# A nanobody against D-dopachrome decarboxylase

The target was D-dopachrome decarboxylase from mites of the Dermanyssoidea, possibly a single domain of the protein.

Target sequence: MPLCVLRTNLRHSAFGEDFHRLFSKCVADALNKPHEKVTVVLENEANMSRGGSKESTVWLTIESVGVFSAEKNKQISQTLRAHLRNLILVPENRVVITLRDLPKDELV

Starting nanobody: EVQLLESGGGLVQPGGSLRLSCAASGRDFSELQFAWFRQAPGKERELVSEITIVSLTYYADSVKGRFTISRDNSKNTLYLQMNSLKPEDTAVYYCNAAGLENNKVREYWGQGTLVTVSS

Structure prediction before any mutation:
Amino acid sequence: MPLCVLRTNLRHSAFGEDFHRLFSKCVADALNKPHEKVTVVLENEANMSRGGSKESTVWLTIESVGVFSAEKNKQISQTLRAHLRNLILVPENRVVITLRDLPKDELV
Amino acid sequence: EVQLLESGGGLVQPGGSLRLSCAASGRDFSELQFAWFRQAPGKERELVSEITIVSLTYYADSVKGRFTISRDNSKNTLYLQMNSLKPEDTAVYYCNAAGLENNKVREYWGQGTLVTVSS
């Protein structure tokens, strides 16, 4: 069950009305998980910075069981970045993705 | 450099309709995100509607159901169809574009077109 938190200083309107549905499908595709098992929290208009700059920034955290490894994470990150590039207007060097493998017994 | 030229503003009676156009040039239109903003006299400029590169749309609550944003990439033109106009819609309407350039977001603005809704 992928658990996604997208934190950003972008305004709400930059995401459109269908962002949750479209982004959930992108995550499901990138992780090869059922779409209905993806949970997304969007935290927009955050007071955040990167490298001392408050320019447009995204921090995406994904937790899931049994999909992440050092080898797979590179491809997963590349896929997620391609999807984000098509959904929101953020420079690629200001997109931070953290992937956390969950032990099965910690997802209750 | 992106140039934006609005047209289609004018005087209309309450309940009437107008279609605003924004012609964009100077860069690949399909790589840009667009929005319409408006500013009434004595008020702050406010977002009316936004359309993403993949044509996902956003509408302010005050115009939802009455206004429709659209883009025609083959004509490099952004549109705002405004129906059921009210006196409260009276404002200068501005076209806004945004895109990535050298790893930064760049914004561009048109000169504005006046819409007056009055009996």

The site comprised helices and loops, chiefly from target Arg11 to Leu22 and Arg85 to Asn93. The binder's CDR2 mainly engaged the first stretch, and its CDR3 the second. Numbering is sequential along each chain and follows no antibody scheme.

All structures and binding effects came from computation, not measurement. Each variant was made from the reference, the best design so far, and replaced it only if predicted to be better.

## 1. Valine in place of Gly99

Gly99, in the binder's CDR3, only grazed target Leu89. Introducing valine was predicted to leave affinity about the same. It also grazed Leu89, so the added side chain apparently found room but no useful contact.

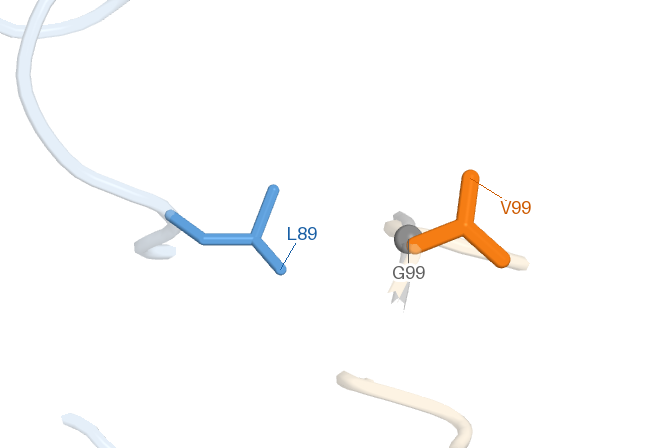
Valine (orange) in place of Gly99 (gray), with target Leu89 (blue). Only one of the repeated predictions is pictured each time, with dashes for its possible hydrogen bonds; some don't hold up in repeat predictions, and the text doesn't count them.

## 2. Arginine in place of Lys104

Lys104, in CDR3, lightly touched target Glu55 and Pro91. With the reference as the baseline, arginine kept predicted affinity level. It brushed Pro91 alone, suggesting that the choice of basic side chain mattered little here.

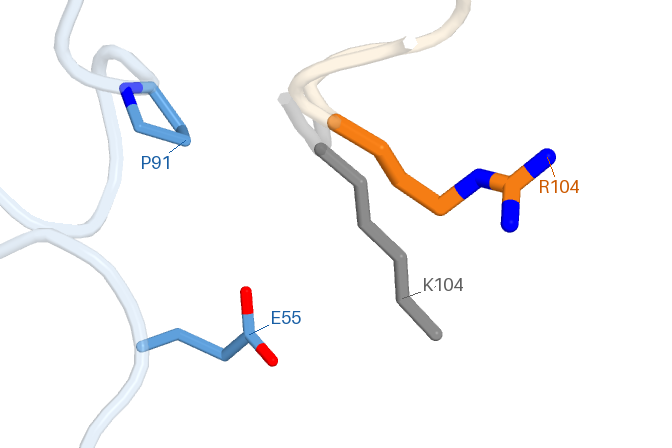
Arginine in place of Lys104, with target Glu55 and Pro91.

## 3. Serine in place of Leu56

Leu56, in CDR2, rested against target Asp18 and Leu22. Judged against the reference, serine conferred improved predicted binding, and the mutation was carried forward.

Serine lightly touched target Gly16 through Phe19 and Leu22. Binder Leu100 exchanged its contact with target Val90 for one with Arg85, and binder Asn103 settled against target Asn93. A small polar group probably suited this partly acidic stretch better than leucine's bulk.

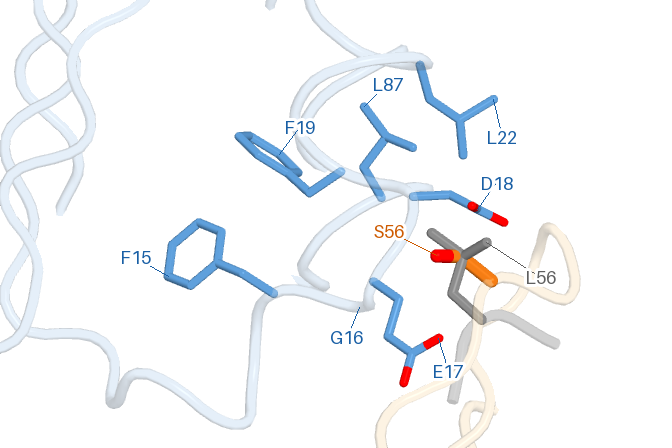
Serine in place of Leu56, with target Phe15 through Phe19, Leu22 and Leu87.

## 4. Asparagine in place of Gly99

Binder Gly99 still had only marginal contact with target Leu89. There was reason to expect that asparagine made binding weaker. Its contact was equally marginal and did not explain the loss. Since valine had been tolerated, the polar amide was a likelier cause than size.

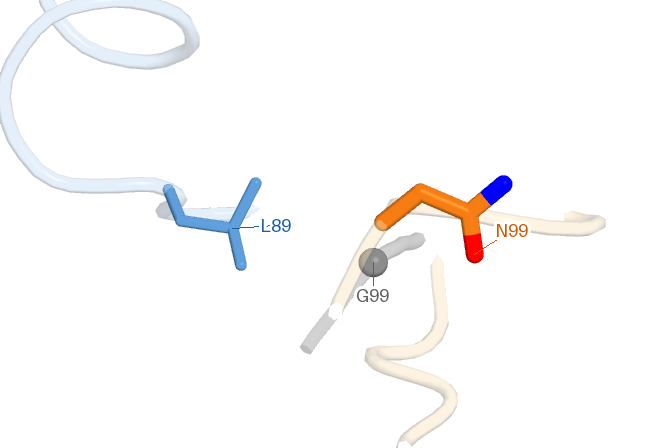
Asparagine in place of Gly99, with target Leu89.

## 5. Phenylalanine in place of Ser56

Binder Ser56 skimmed target Gly16 through Phe19 and Leu22. With phenylalanine installed, the nanobody was predicted to be a far inferior binder. The complex could not be modelled reliably, so the new contacts were unknown, but the ring may have been too large for this position.

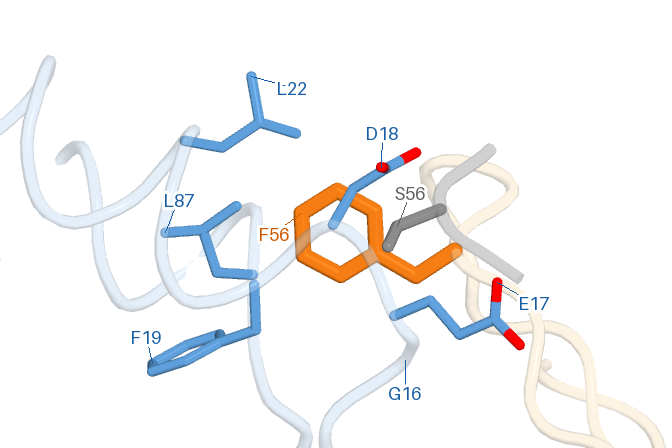
Phenylalanine in place of Ser56, with target Gly16 through Phe19, Leu22 and Leu87.

## 6. Tryptophan in place of Val54 and isoleucine in place of Thr57

In CDR2, Val54 lay against target Asn86, and Thr57 shared a backbone-to-backbone hydrogen bond with target Glu17. Introducing tryptophan and isoleucine together greatly lowered predicted affinity. No dependable binding geometry emerged. Crowding was plausible, but neither mutation could be blamed individually.

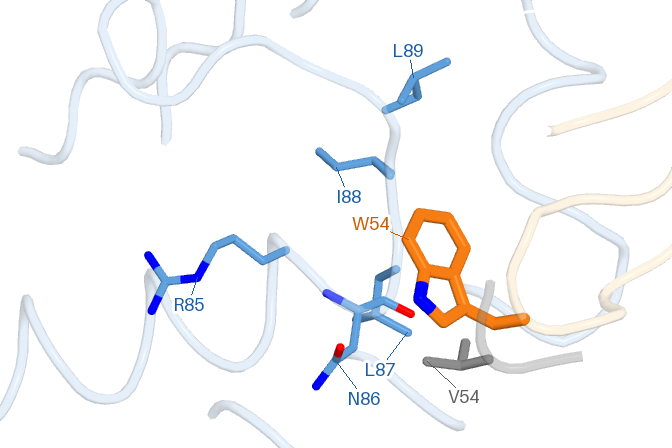
Tryptophan in place of Val54, with target Arg85 through Leu89.

## 7. Proline in place of Tyr58

Tyr58, in CDR2, packed against target His12 and Ser13. Relative to the reference, proline sharply lowered computed affinity.

Proline contacted target Ser13, Phe15 and Gly16, and binder Thr52 met target Leu87, but the backbone bond between binder Thr57 and target Glu17 disappeared. Besides removing the aromatic ring, proline probably distorted the neighbouring backbone.

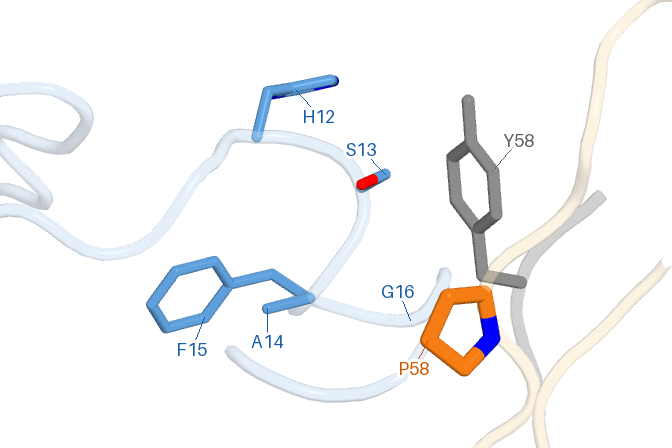
Proline in place of Tyr58, with target His12 through Gly16.

## 8. Lysine in place of Asn103

Asn103, in CDR3, leaned on target Asn93. Compared with the reference, lysine conferred no appreciable change in predicted binding. It made the same contact, which apparently did not require an amide.

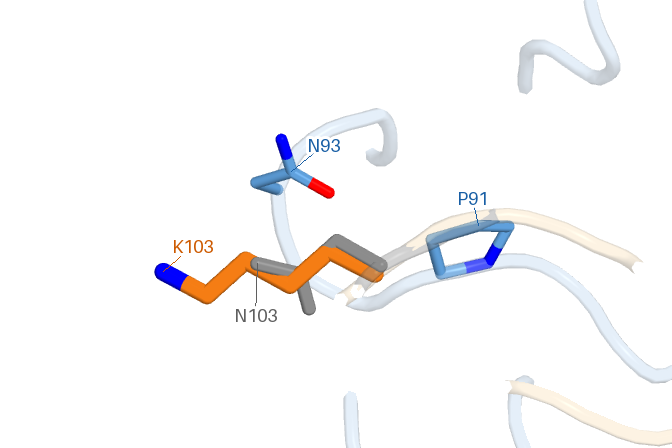
Lysine in place of Asn103, with target Pro91 and Asn93.

## 9. Isoleucine in place of Val54 and asparagine in place of Tyr58

Binder Val54 contacted target Asn86, while binder Tyr58 covered target His12 and Ser13. Isoleucine and asparagine together were expected to make binding weaker.

Isoleucine reached target Leu87 as well as Asn86, whereas asparagine left His12 and Ser13 for Gly16. Lost aromatic packing may have outweighed any gain, although the mutations were not tested separately.

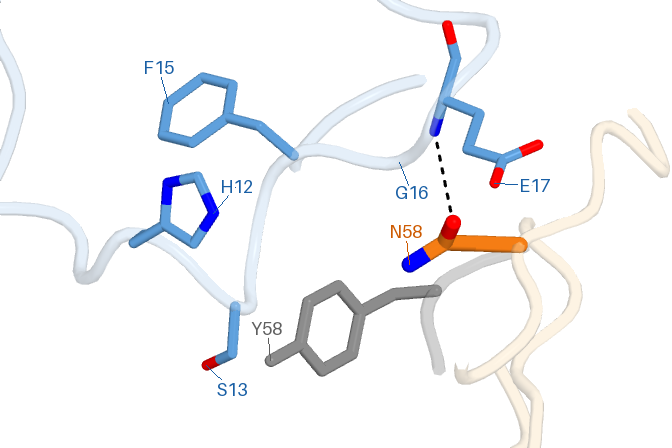
Asparagine in place of Tyr58, with target His12, Ser13 and Phe15 through Glu17.

## 10. Tryptophan in place of Asn96

Asn96, at the base of CDR3, had no persistent contact with the target. With tryptophan installed, the variant was predicted to be a superior binder and became the reference.

The indole just reached target Arg11. Aromatic rings can associate favorably with arginine, but so light a contact explained the gain only tentatively.

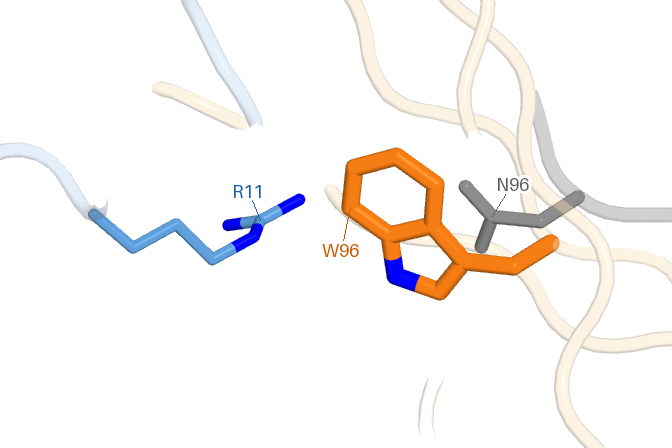
Tryptophan in place of Asn96, with target Arg11.

## 11. Phenylalanine in place of Tyr58

Binder Tyr58 still lay against target His12 and Ser13. Introducing phenylalanine kept modelled affinity about the same. Both contacts survived, suggesting that the ring mattered and its hydroxyl was dispensable.

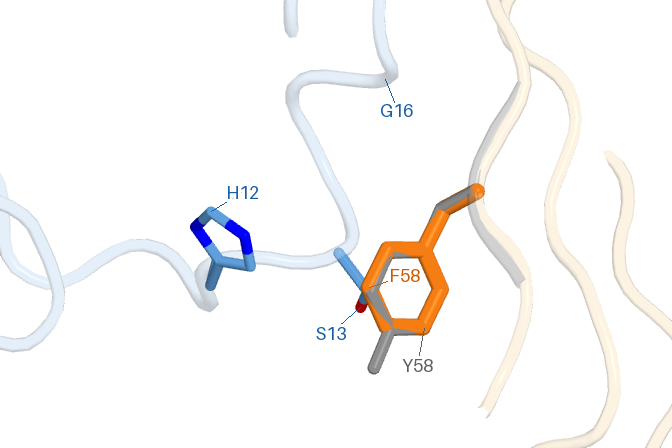
Phenylalanine in place of Tyr58, with target His12, Ser13 and Gly16.

## 12. Arginine in place of Ser55

Ser55, in CDR2, made no lasting target contact. With the reference as the baseline, arginine lowered predicted affinity. It only brushed target Asp18, forming no salt bridge despite the opposite charges, and the contacts left the loss unexplained.

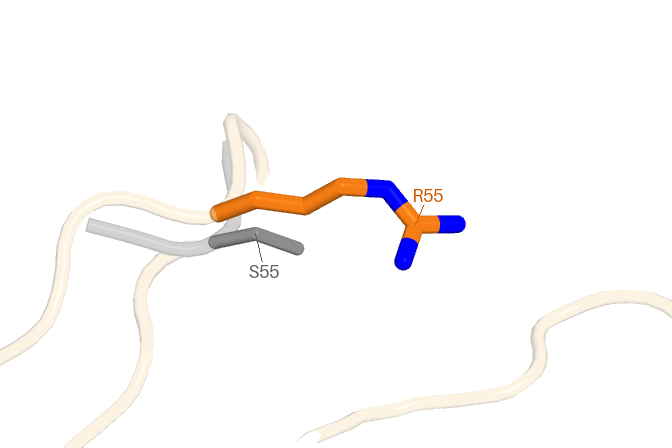
Arginine in place of Ser55, with no target residue near enough to be drawn.

## 13. Tryptophan in place of Leu100

Leu100, in CDR3, nestled against target Arg85, Leu89 and Pro91. Judged against the reference, tryptophan conferred greatly diminished predicted binding.

It kept those contacts, added Val90 and hydrogen-bonded to the Arg85 backbone. Binder Gln33, Ser56 and Asn102 also gained hydrogen bonds. However, binder Asn103 lost its packing with target Asn93, and binder Lys104 lost a salt bridge that it had by then formed with target Glu55. The large ring may have forced a strained fit, since the new contacts alone would have suggested a gain.

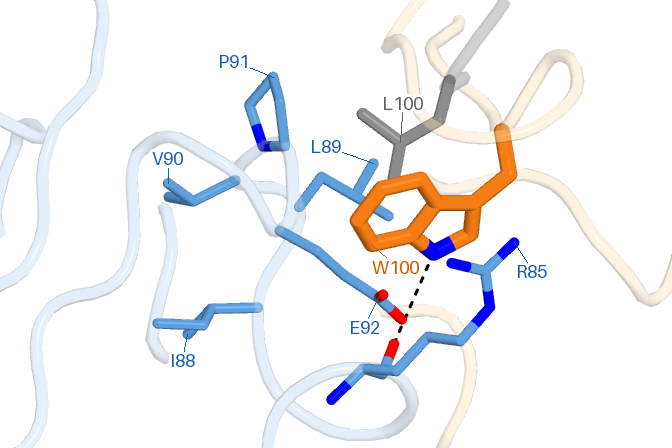
Tryptophan in place of Leu100, with target Arg85 and Ile88 through Glu92.

## 14. Threonine in place of Ser56

In this reference, binder Ser56 hydrogen-bonded to the backbone of target Glu17 and Asp18 and sat against Asp18. There was reason to expect that threonine made binding much weaker.

Threonine merely grazed target Phe15, Gly16, Asp18 and Leu22. The hydrogen bonds vanished, as did the salt bridge from binder Lys104 to target Glu55. The extra methyl group probably kept the hydroxyl from approaching the backbone.

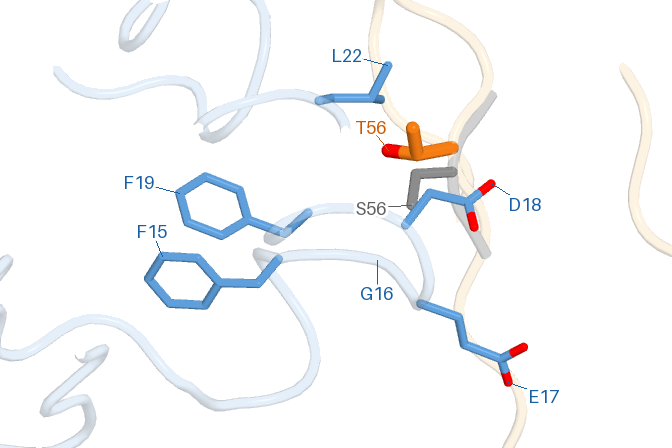
Threonine in place of Ser56, with target Phe15 through Phe19 and Leu22.

## 15. Methionine in place of Leu100

Binder Leu100 contacted target Arg85, Leu89 and Pro91. With methionine installed, the nanobody was predicted to be a roughly equivalent binder.

Methionine retained these partners and added Val90. Binder Val105 gained contact with target Leu89, while binder Asn103 lost its packing with target Asn93. A flexible nonpolar chain apparently fitted where the rigid indole had not.

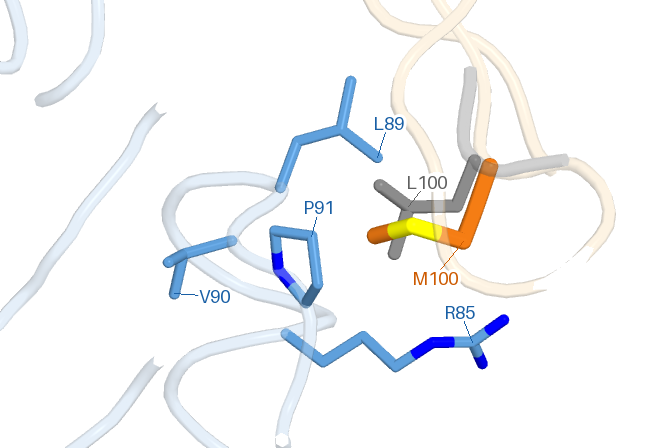
Methionine in place of Leu100, with target Arg85 and Leu89 through Pro91.

## 16. Arginine in place of Ile53 and glutamate in place of Ala98

Ile53, in CDR2, lightly touched target Arg85, Asn86 and Leu89, and Ala98, in CDR3, just reached Leu89. Introducing arginine and glutamate raised predicted affinity, and both entered the reference.

Arginine hydrogen-bonded to the backbone of target Arg85 and Ile88. Glutamate formed a salt bridge with target Arg11 and lay against Leu89. Binder Gln33 and Ser56 gained bonds to the target backbone at Ala14 and Phe15, respectively. Binder Leu100 traded target Arg85 for Val90, and binder Asn103 lost its packing with target Asn93. The new polar network probably drove the gain, but neither mutation's share was isolated.

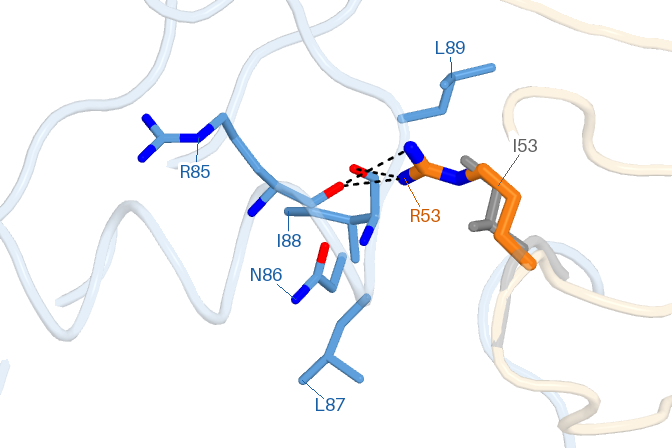
Arginine in place of Ile53, with target Arg85 through Leu89.

## 17. Asparagine in place of Thr57

Binder Thr57 held target Glu17 through a hydrogen bond between their backbones. Relative to the reference, asparagine kept computed affinity near baseline. The bond persisted, presumably because it needed no side-chain atoms.

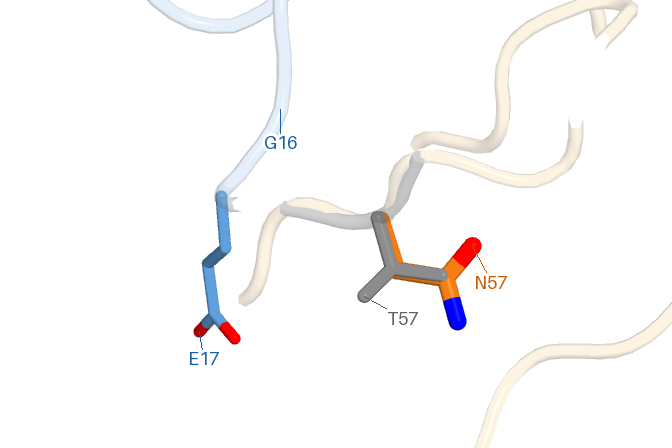
Asparagine in place of Thr57, with target Gly16 and Glu17.

## 18. Isoleucine in place of Thr52

Thr52, in CDR2, made glancing contact with target Ala14 and Phe15. Judged against the reference, isoleucine conferred much poorer predicted binding.

Isoleucine pressed against Ala14, and hydrogen bonds from binder Gln33, Arg53 and Ser56 to the target backbone at Ala14, Ile88 and Phe15, respectively, were lost. The larger, nonpolar side chain probably wedged these partners apart.

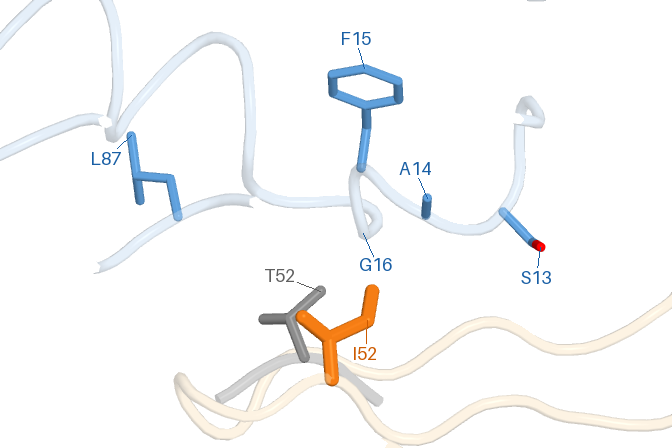
Isoleucine in place of Thr52, with target Ser13 through Gly16 and Leu87.

## The resulting design

Variant 16 was the best overall, carrying Arg53, Ser56, Trp96 and Glu98. It was predicted to bind far better than the starting nanobody, through a confidently modelled interface in which Trp96 now rested against target Arg11.

Final sequence: EVQLLESGGGLVQPGGSLRLSCAASGRDFSELQFAWFRQAPGKERELVSEITRVSSTYYADSVKGRFTISRDNSKNTLYLQMNSLKPEDTAVYYCWAEGLENNKVREYWGQGTLVTVSS

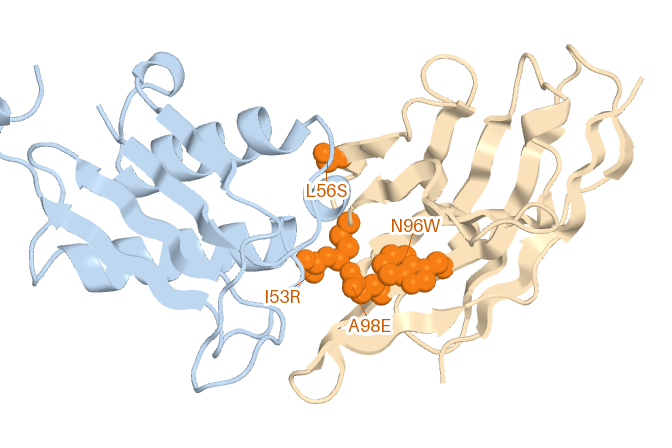
The final complex, with the target pale blue, the binder pale orange and the mutated side chains as orange spheres.

## What the target wants from a binder

The predictions favored polar side chains that reached the target's backbone: binder Gln33 at Ala14, Ser56 at Phe15, Glu17 and Asp18, and Arg53 at Arg85 and Ile88. Around target Arg11 they favored the acidic Glu50 and Glu98 and the aromatic Trp96, although Arg53 and Glu98 were assessed only together, and Gln33 and Glu50 were never varied.

For packing, they favored an aromatic ring at binder position 58, against target His12 and Ser13, and leucine or methionine at position 100, against target Leu89 through Pro91. Binder position 57 contributed through its backbone and, like 103 and 104, tolerated a polar substitution.

The predictions argued against enlarging binder Ser56, even by a methyl group, and against isoleucine at 52, arginine at 55, proline at 58, asparagine at 99 and tryptophan at 100. Larger residues at 54 also fared poorly, though they were tried only alongside other mutations. Overall, they favored keeping hydrogen bonds to the target's backbone over adding bulk where the surfaces already met.